# A minibinder against an orphan protein from Alteromonadales

The target is an orphan protein from Alteromonadales, or possibly one domain of it.

Target sequence: MTKAIKLNEDIYHLLVEKNFNHFTITALRNTLLALNDTYKEPDEARRFVYRQVMRLVDKGLLARDENPSPKRAQYSKTLLFKTSIFTRVTNDSIASLSQSQVIDKSFSNELLDAIKTYESEMTVLVSELEEYKRLIEANSNCYDAIVVLLEKGQARLLLIKGKLAALNNVQQVVVE

Starting binder: SNYFERMFDYFVLESKDGTERRRGSVEIIMDAVINKLDAGADPKDYVVKAYDKDGNELELTIYQFMAALAYDDQ

Backbone model:
């Protein structure tokens, strides 16, 4: 079963729902700015679009045209894009931000905050390590350098697991 | 910043013909890459090299470099 490819919600909207194809970076950025007030700074929107488009080219989902005139490169959906399944990833979580909480912290709350931070870091690191493995499989020319990063990340993961174990142990003692 | 930025100390944009080389932070090199792409440069003529604090080098294509930076956008 083919895994669904995660797309940023705004990129999903333009490429999958609005069916954009054969576009320049400038055209995609301008459409994004017109449809969504979240991207108010034009230079940041340009950087965002470049990162997202380059990610899709790297995955083989978009192709950069080598058109020499005009010099603005166009990007087109590949066969892989047309046969892939996509899922939307939101920029923001659904939040109950309307509920204010008292800003009183006890030692127990500080432990919970630290645990949450390390768990978040661990989640990101696991994803990063999986991506290193994918890059090695996709491009053997980078094997030696990426293996070094993979080994260092695995060592960091073990360290985080140790910190979590210690914090959980302390939290159990404090709660009682 | 993302974990990719935290794992590397600095970045170098190099042309494969050896005529261009620029060292900088991730943001400086990202903007340099974007400016090259906007000017119509062939991405295959360039590489980005990432260096950690220990001096270990990771060589990336322009596409790989930009893709790695995209993880914070999700």
């Amino acid at each position: 079963m083919t895994k669904a490819i995660k797309l940023n919600e705004d990129i999903y909207h333009l490429l999958v729902e609005k069916n954009f194809n054969h576009f320049t970076i400038t055209a995609l950025r301008n459409t994004l700015l017109a449809l969504n007030d979240t991207y108010k700074e034009p230079d940041e929107a340009r950087r965002f679009v470049y990162r997202q488009v380059m990610r899709l080219v790297d995955k083989g989902l978009l192709a950069r045209d080598e058109n020499p005139s005009p010099k603005r490169a166009q990007y087109s959906k590949t066969l892989l894009f047309k046969t892939s399944i996509f899922t939307r990833v939101t920029n923001d979580s659904i939040a109950s931000l309307s509920q204010s909480q008292v800003i009183d912290k006890s030692f127990s709350n500080e432990l919970l905050d630290a645990i949450k931070t390390y768990e978040s870091e661990m989640t990101v690191l696991v994803s990063e390590l999986e991506e290193y493995k994918r890059l090695i499989e996709a491009n053997s020319n980078c094997y030696d350098a990426i293996v070094v990063l993979l080994e260092k990340g695995q060592a960091r993961l073990l360290l985080i697991k140790g910190k979590l174990a210690a914090l959980n142990n302390v939290q159990q003692v404090v709660v009682e | 910043s993302n974990y990719f930025e935290r794992m590397f100390d600095y970045f170098v944009l190099e042309s494969k013909d050896g005529t261009e080389r620029r060292r900088g932070s991730v943001e400086i090199i990202m903007d340099a890459v974007i400016n090259k792409l906007d000017a119509g440069a062939d991405p295959k003529d360039y590489v980005v090299k990432a260096y950690d604090k220990d001096g270990n080098e990771l060589e990336l294509t322009i596409y790989q470099f930009m893709a790695a930076l995209a993880y914070d956008d999700q």

All structures and changes in binding described here are computed predictions, not laboratory measurements.

## The binder's second and third helices

The first mutant carries F4E, I34L and A67M. In the binder, Phe4 of helix 1 has no lasting contact, Ile34 of helix 2 rests against target Arg47 and Tyr50, and Ala67 of helix 3 meets target Arg55 and Asp58. Introduce these swaps and what you get is a steep decline in predicted binding. The binder sits differently, with Leu34 on target Arg46 and Tyr50, and Met67 on target Met54 and Asp58. Methionine may be too long for the alanine's place, though no swap is isolated.

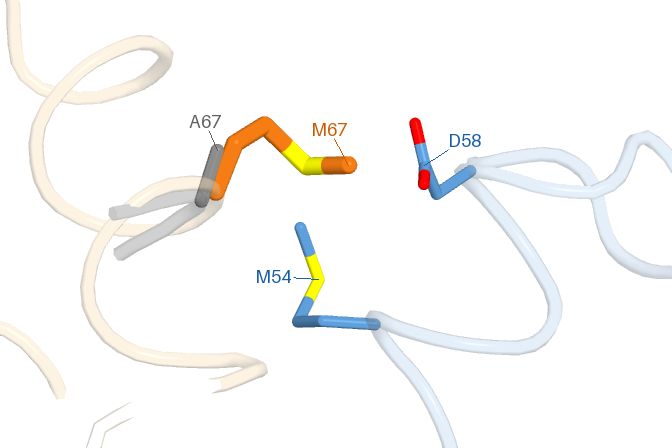
A67M beside target Met54 and Asp58, with the old side chain gray, the new one orange and target residues blue. These views use one predicted model apiece and draw its polar contacts as dashes; a bond that most other predictions lack is treated as absent in the text.

M66I and D73E alter helix 3. Binder Met66 lies across target Tyr50, Arg51 and Met54, while binder Asp73 touches the target's Phe48, forms a salt bridge with its Arg51, and hydrogen-bonds to its Asn8 and Gln52. Predicted affinity comes out far behind the starting design, and the binder cannot be placed reliably. Since glutamate keeps the charge, branched isoleucine is the likelier cause.

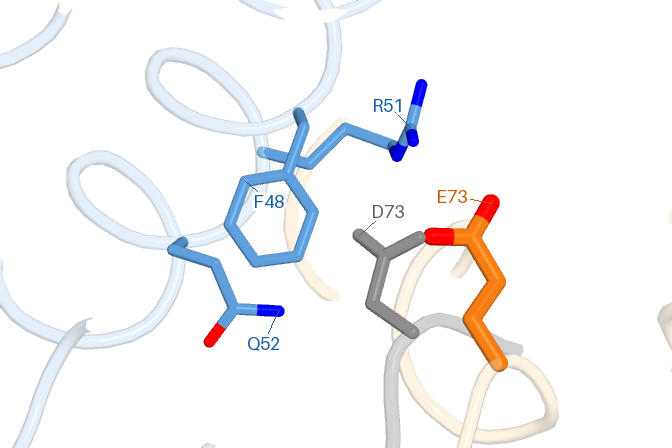
D73E on the earlier pose, near target Phe48, Arg51 and Gln52.

F8W, Y63L and A67D replace the binder's unengaged Phe8, its Tyr63, which covers target Met54, Val57 and Asp58, and its Ala67, beside target Arg55 and Asp58. With these installed, the model gives a far inferior binder with no dependable pose. Leucine offers less surface than tyrosine, and the new aspartate may repel target Asp58.

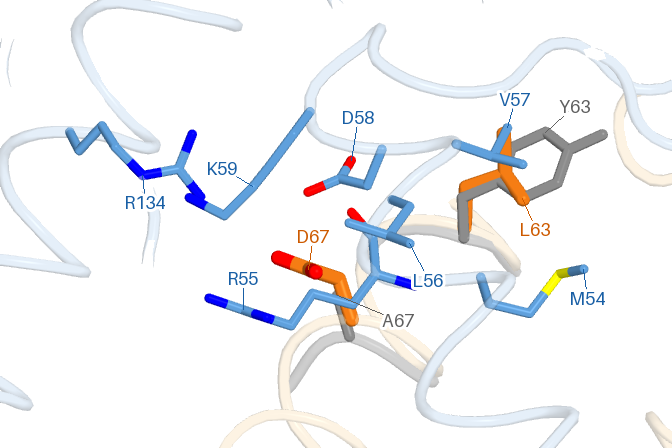
Y63L and A67D on the earlier pose, near target Met54, Arg55, Val57 and Asp58.

Next come I34T, D38L and G40S. Binder Ile34 touches target Arg47 and Tyr50, and binder Gly40 grazes target Arg64. Between them, Asp38 pairs with target Arg46 and Arg72 and hydrogen-bonds to target Tyr50. The swaps bring a sharp fall in computed binding and leave the arrangement uncertain. Leucine cannot supply the aspartate's polar bonds, which probably contributes.

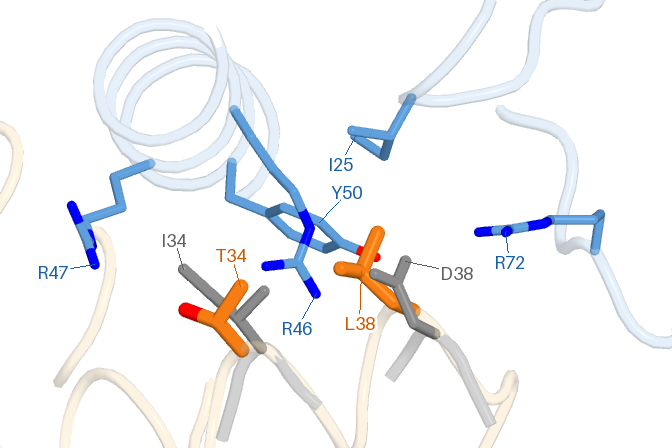
D38L and I34T on the earlier pose, among target Arg46, Arg47, Tyr50 and Arg72.

F8Y and A41P fall in binder loops, where Phe8 has no regular partner and Ala41 makes a backbone hydrogen bond with target Arg64. Modelled affinity comes out behind the working design, still the starting sequence. Binder Pro41 only brushes target Arg64. As the pose shifts, binder Asp38 gains a backbone hydrogen bond with target Ala73, but binder Tyr63 leaves target Asp58. Proline may constrain the loop unfavorably.

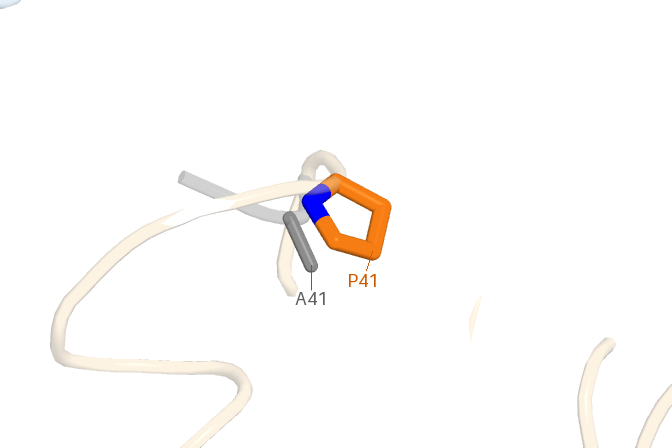
A41P, with no target residue close enough to draw.

M7K, I34W and M66D change the binder's unengaged Met7 along with Ile34 and Met66, which together cover target Arg47, Tyr50, Arg51 and Met54. This mutant is predicted to be a much poorer binder, and no trustworthy complex emerges. Tryptophan may crowd the interface, while aspartate would put a charge into hydrophobic packing.

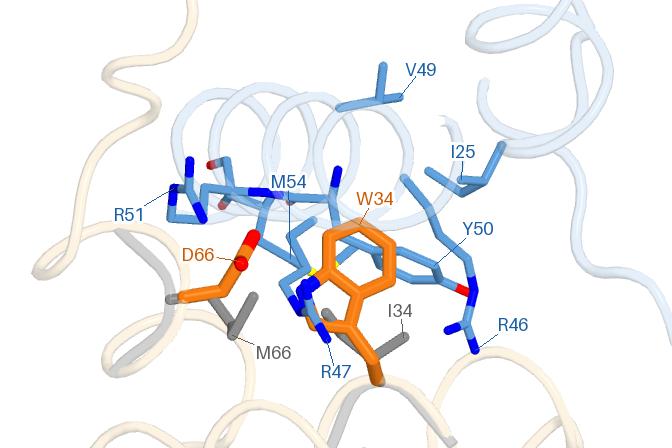
I34W and M66D on the earlier pose, facing target Arg47, Tyr50, Arg51 and Met54.

## The target's arginines and the interface rim

M30E replaces a helix 2 methionine that leans on target Arg47 and Arg51. Introduce it and predicted binding improves, so it enters the working design. Binder Glu30 still touches target Arg47 and adds a salt bridge to target Arg51, suggesting that an acid suits this positive patch better. In the shifted pose, binder Ile34 reaches target Arg46, and binder Phe8 and Asn56 reach target Leu158, although binder Leu37 loses its backbone hydrogen bond to target Arg64.

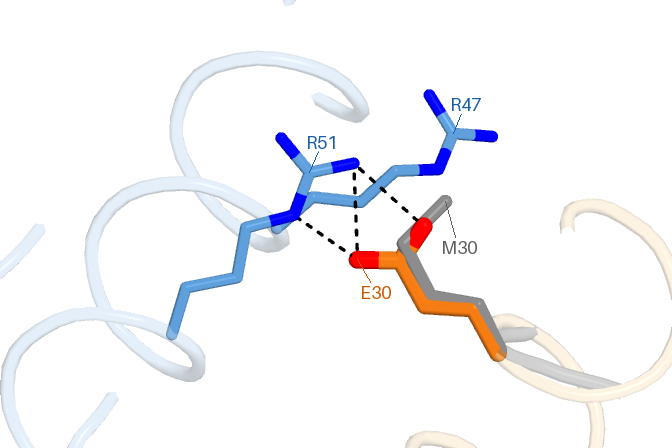
M30E beside target Arg47 and Arg51.

L58R, Y63R and A67L replace binder Leu58, a strand residue against target Leu158, and binder Tyr63 and Ala67, which both touch target Asp58. Set against the new working design, expected affinity comes out behind. The binder adopts another pose: its Arg58 has no stable partner, its Arg63 pairs with target Asp58, and its Leu67 meets target Met54 and Asp58. The added salt bridge apparently cannot repay the lost packing.

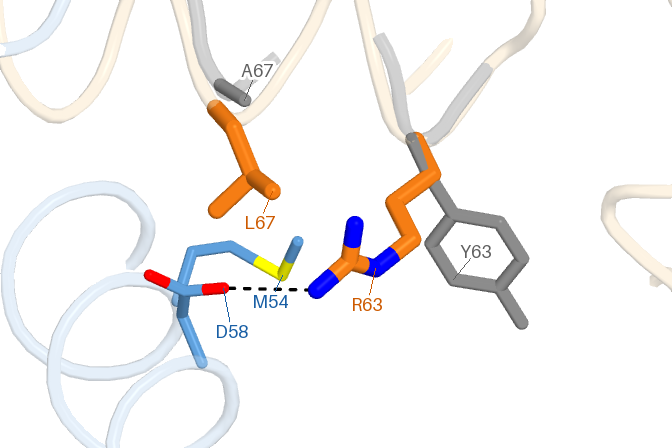
Y63R and A67L near target Met54 and Asp58.

D38W, K44H and A67W follow. Binder Asp38 bonds to target Arg46 and Tyr50, binder Lys44 skims target Glu66, and binder Ala67 adjoins target Arg55 and Asp58. With these swaps, the binder proves far weaker in the prediction and has no clear placement. Either tryptophan could be too bulky, and a salt-bridging acid is gone.

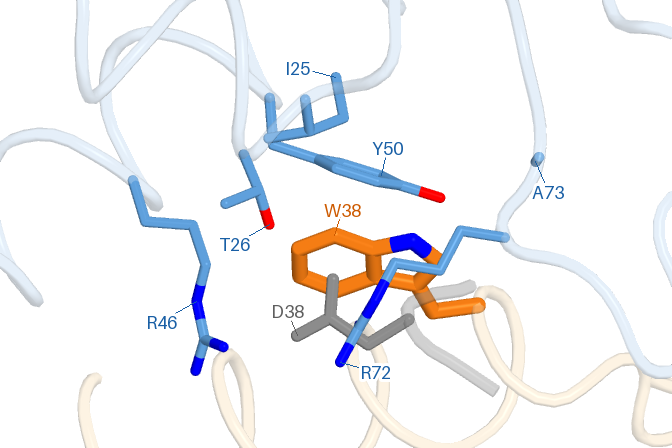
D38W among target Arg46, Tyr50 and Arg72.

L58V shortens the binder leucine that touches target Leu158. What you get is essentially no shift in predicted binding, and the swap is not kept. The pose moves, and binder Val58, Phe8 and Asn56 all lack steady contact with target Leu158, so that patch seems to contribute little.

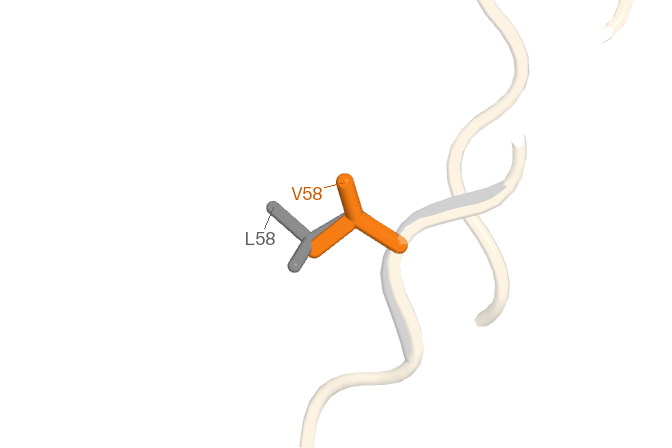
L58V, with no target residue near enough to show.

## Around target Tyr50 and Arg51

M66Y replaces the binder methionine spanning target Tyr50, Arg51 and Met54. Computed affinity comes out far behind the working design. Tyrosine keeps those partners, but the binder shifts, parting its Ala67 from target Arg55, its Leu69 from target Arg51 and its Asn56 from target Leu158. The polar hydroxyl may be hard to accommodate here, displacing helix 3.

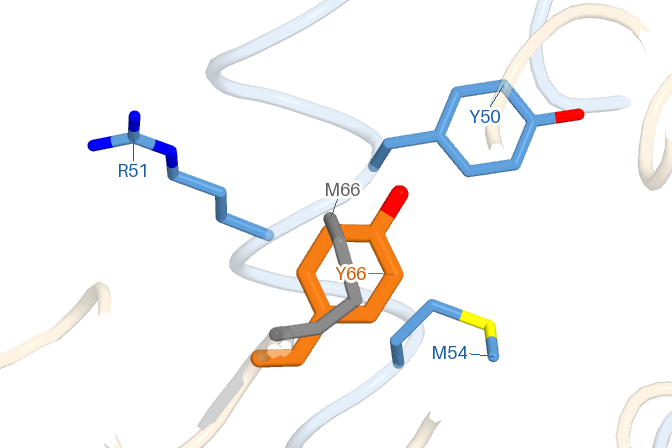
M66Y against target Tyr50, Arg51 and Met54.

A70G removes the binder methyl group nestled against target Arg51 and Arg55. With glycine installed, the model yields a greatly inferior binder of uncertain position. Glycine probably both leaves a gap and makes helix 3 less stable.

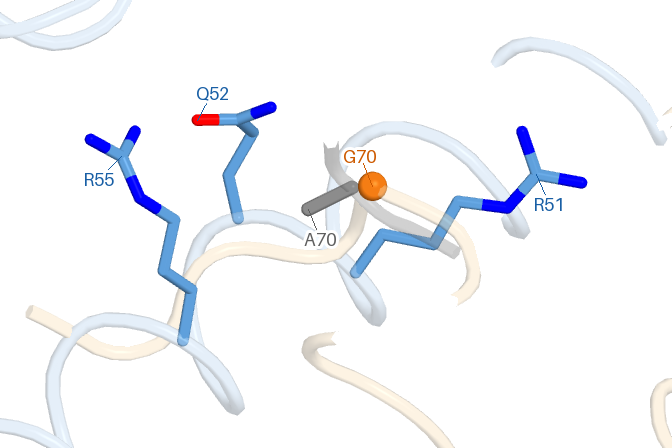
A70G on the earlier pose, near target Arg51, Gln52 and Arg55.

E30Q and I34R alter binder Glu30, paired with target Arg51, and binder Ile34, set against target Arg46, Arg47 and Tyr50. Introduce them and predicted binding drops steeply, with no reliable pose. Removing a negative charge and adding a positive one likely clashes with this arginine-rich surface.

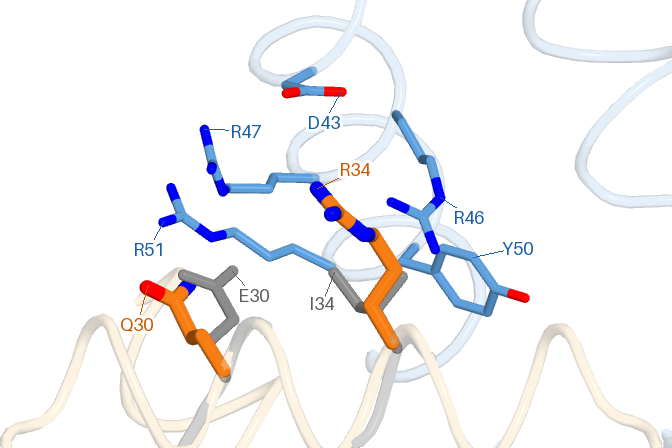
I34R and E30Q on the earlier pose, facing target Arg46, Arg47, Tyr50 and Arg51.

L37K changes a helix 2 leucine lying on target Tyr50 and Met54. Its modelled affinity falls far behind, and the binder's position is unresolved. Burying a charge against these largely nonpolar side chains is probably costly.

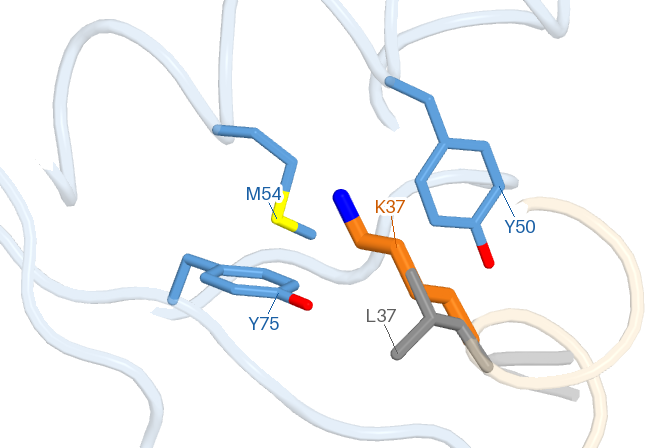
L37K on the earlier pose, near target Tyr50, Met54 and Tyr75.

## The binder's helices and their neighbors

M7Q, D42S and D73E arrive together. Binder Met7 touches target Lys161 and Ala165, binder Asp42 grazes target Arg64, and binder Asp73 engages target Phe48, Arg51 and Gln52. This mutant is predicted to be a superior binder, and all three swaps join the working design. Binder Ser42 hydrogen-bonds to target Glu66, while binder Glu73 keeps the contact with target Phe48 and the salt bridge to target Arg51. In the shifted pose, binder Gln7 is unengaged, and binder Phe8 and Asn56 leave target Leu158. Trading an acid for a hydroxyl near target Glu66 may help, but the credit cannot be divided.

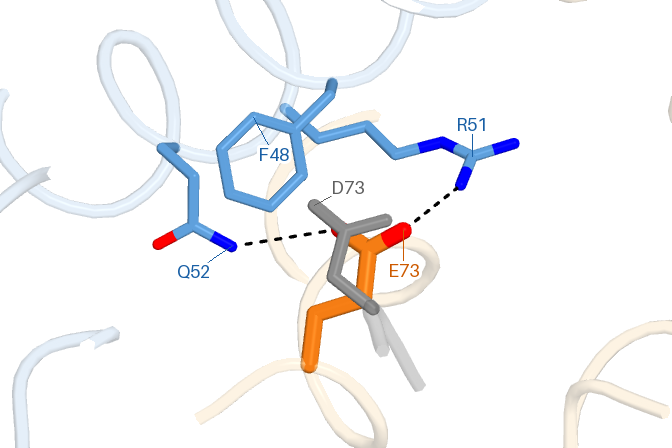
D73E beside target Phe48, Arg51 and Gln52.

I34W, G40L and Y63G replace binder Ile34, against target Arg46, Arg47 and Tyr50; binder Gly40, just reaching target Pro70 and Lys71; and binder Tyr63, over target Met54, Val57 and Asp58. The result is a large decline in expected binding, without a credible pose. Crowding on helix 2 and lost packing on helix 3 are both plausible causes.

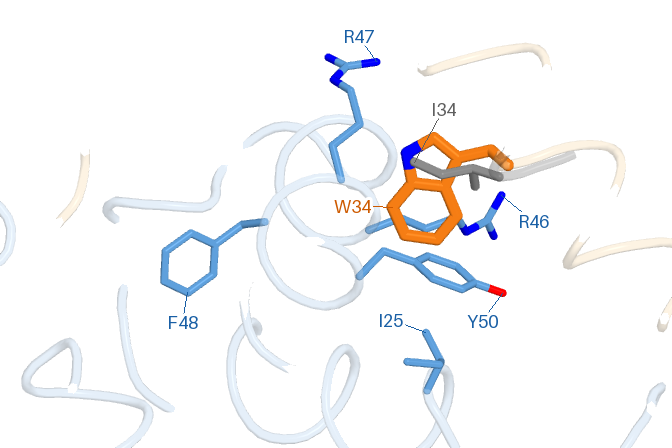
I34W on the earlier pose, near target Arg46, Arg47 and Tyr50.

G24S and M66F change binder Gly24, a strand residue without lasting contact, and binder Met66, on target Tyr50, Arg51 and Met54. Predicted affinity comes out ahead of the working design, and both swaps are kept. The pose shifts, with binder Ser24 unengaged and binder Phe66 keeping the methionine's partners, so the contacts alone do not explain the gain. A ring without tyrosine's hydroxyl may fill the site more snugly, though G24S could also contribute.

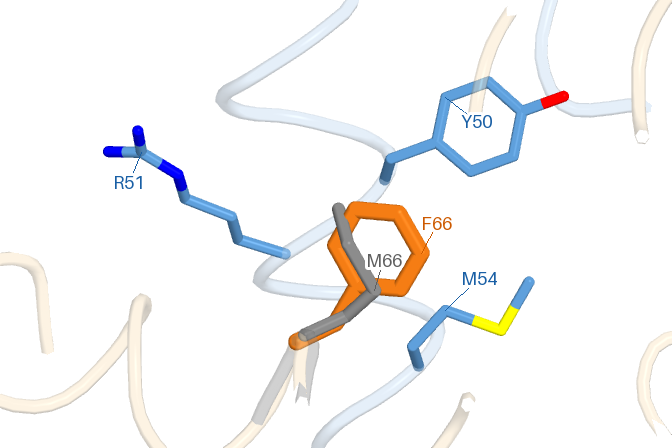
M66F against target Tyr50, Arg51 and Met54.

## The whole interface

The best design carries M7Q, G24S, M30E, D42S, M66F and D73E. It has a confidently modelled interface and is predicted to bind far better than the start.

Final binder: SNYFERQFDYFVLESKDGTERRRSSVEIIEDAVINKLDAGASPKDYVVKAYDKDGNELELTIYQFFAALAYDEQ

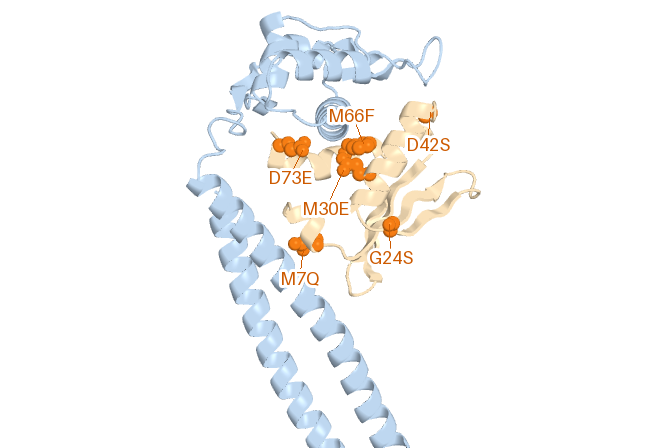
The final complex, with the target pale blue, the binder pale orange and side chains that differ from the start as orange spheres.

The predictions favor hydrophobic packing along the target helix bearing Tyr50 and Met54, bordered by acids that meet its arginines. On binder helix 2, that means Ile34 and Leu37 for packing, with Glu30, Asp31 and Asp38 facing target Arg51, Arg47 and Arg46, respectively. On binder helix 3, it means Tyr63, phenylalanine or methionine at 66, small alanines at 67 and 70, and an acid at 73. Binder Ser42 may add a useful hydrogen bond, whereas contact with target Leu158 appears dispensable.

Single swaps argue against lysine at binder position 37, tyrosine at 66 and glycine at 70. With less certainty, the combined mutants suggest avoiding bulk at 34 and 67, positive charge at 34, and loss of either the acid at 38 or the ring at 63.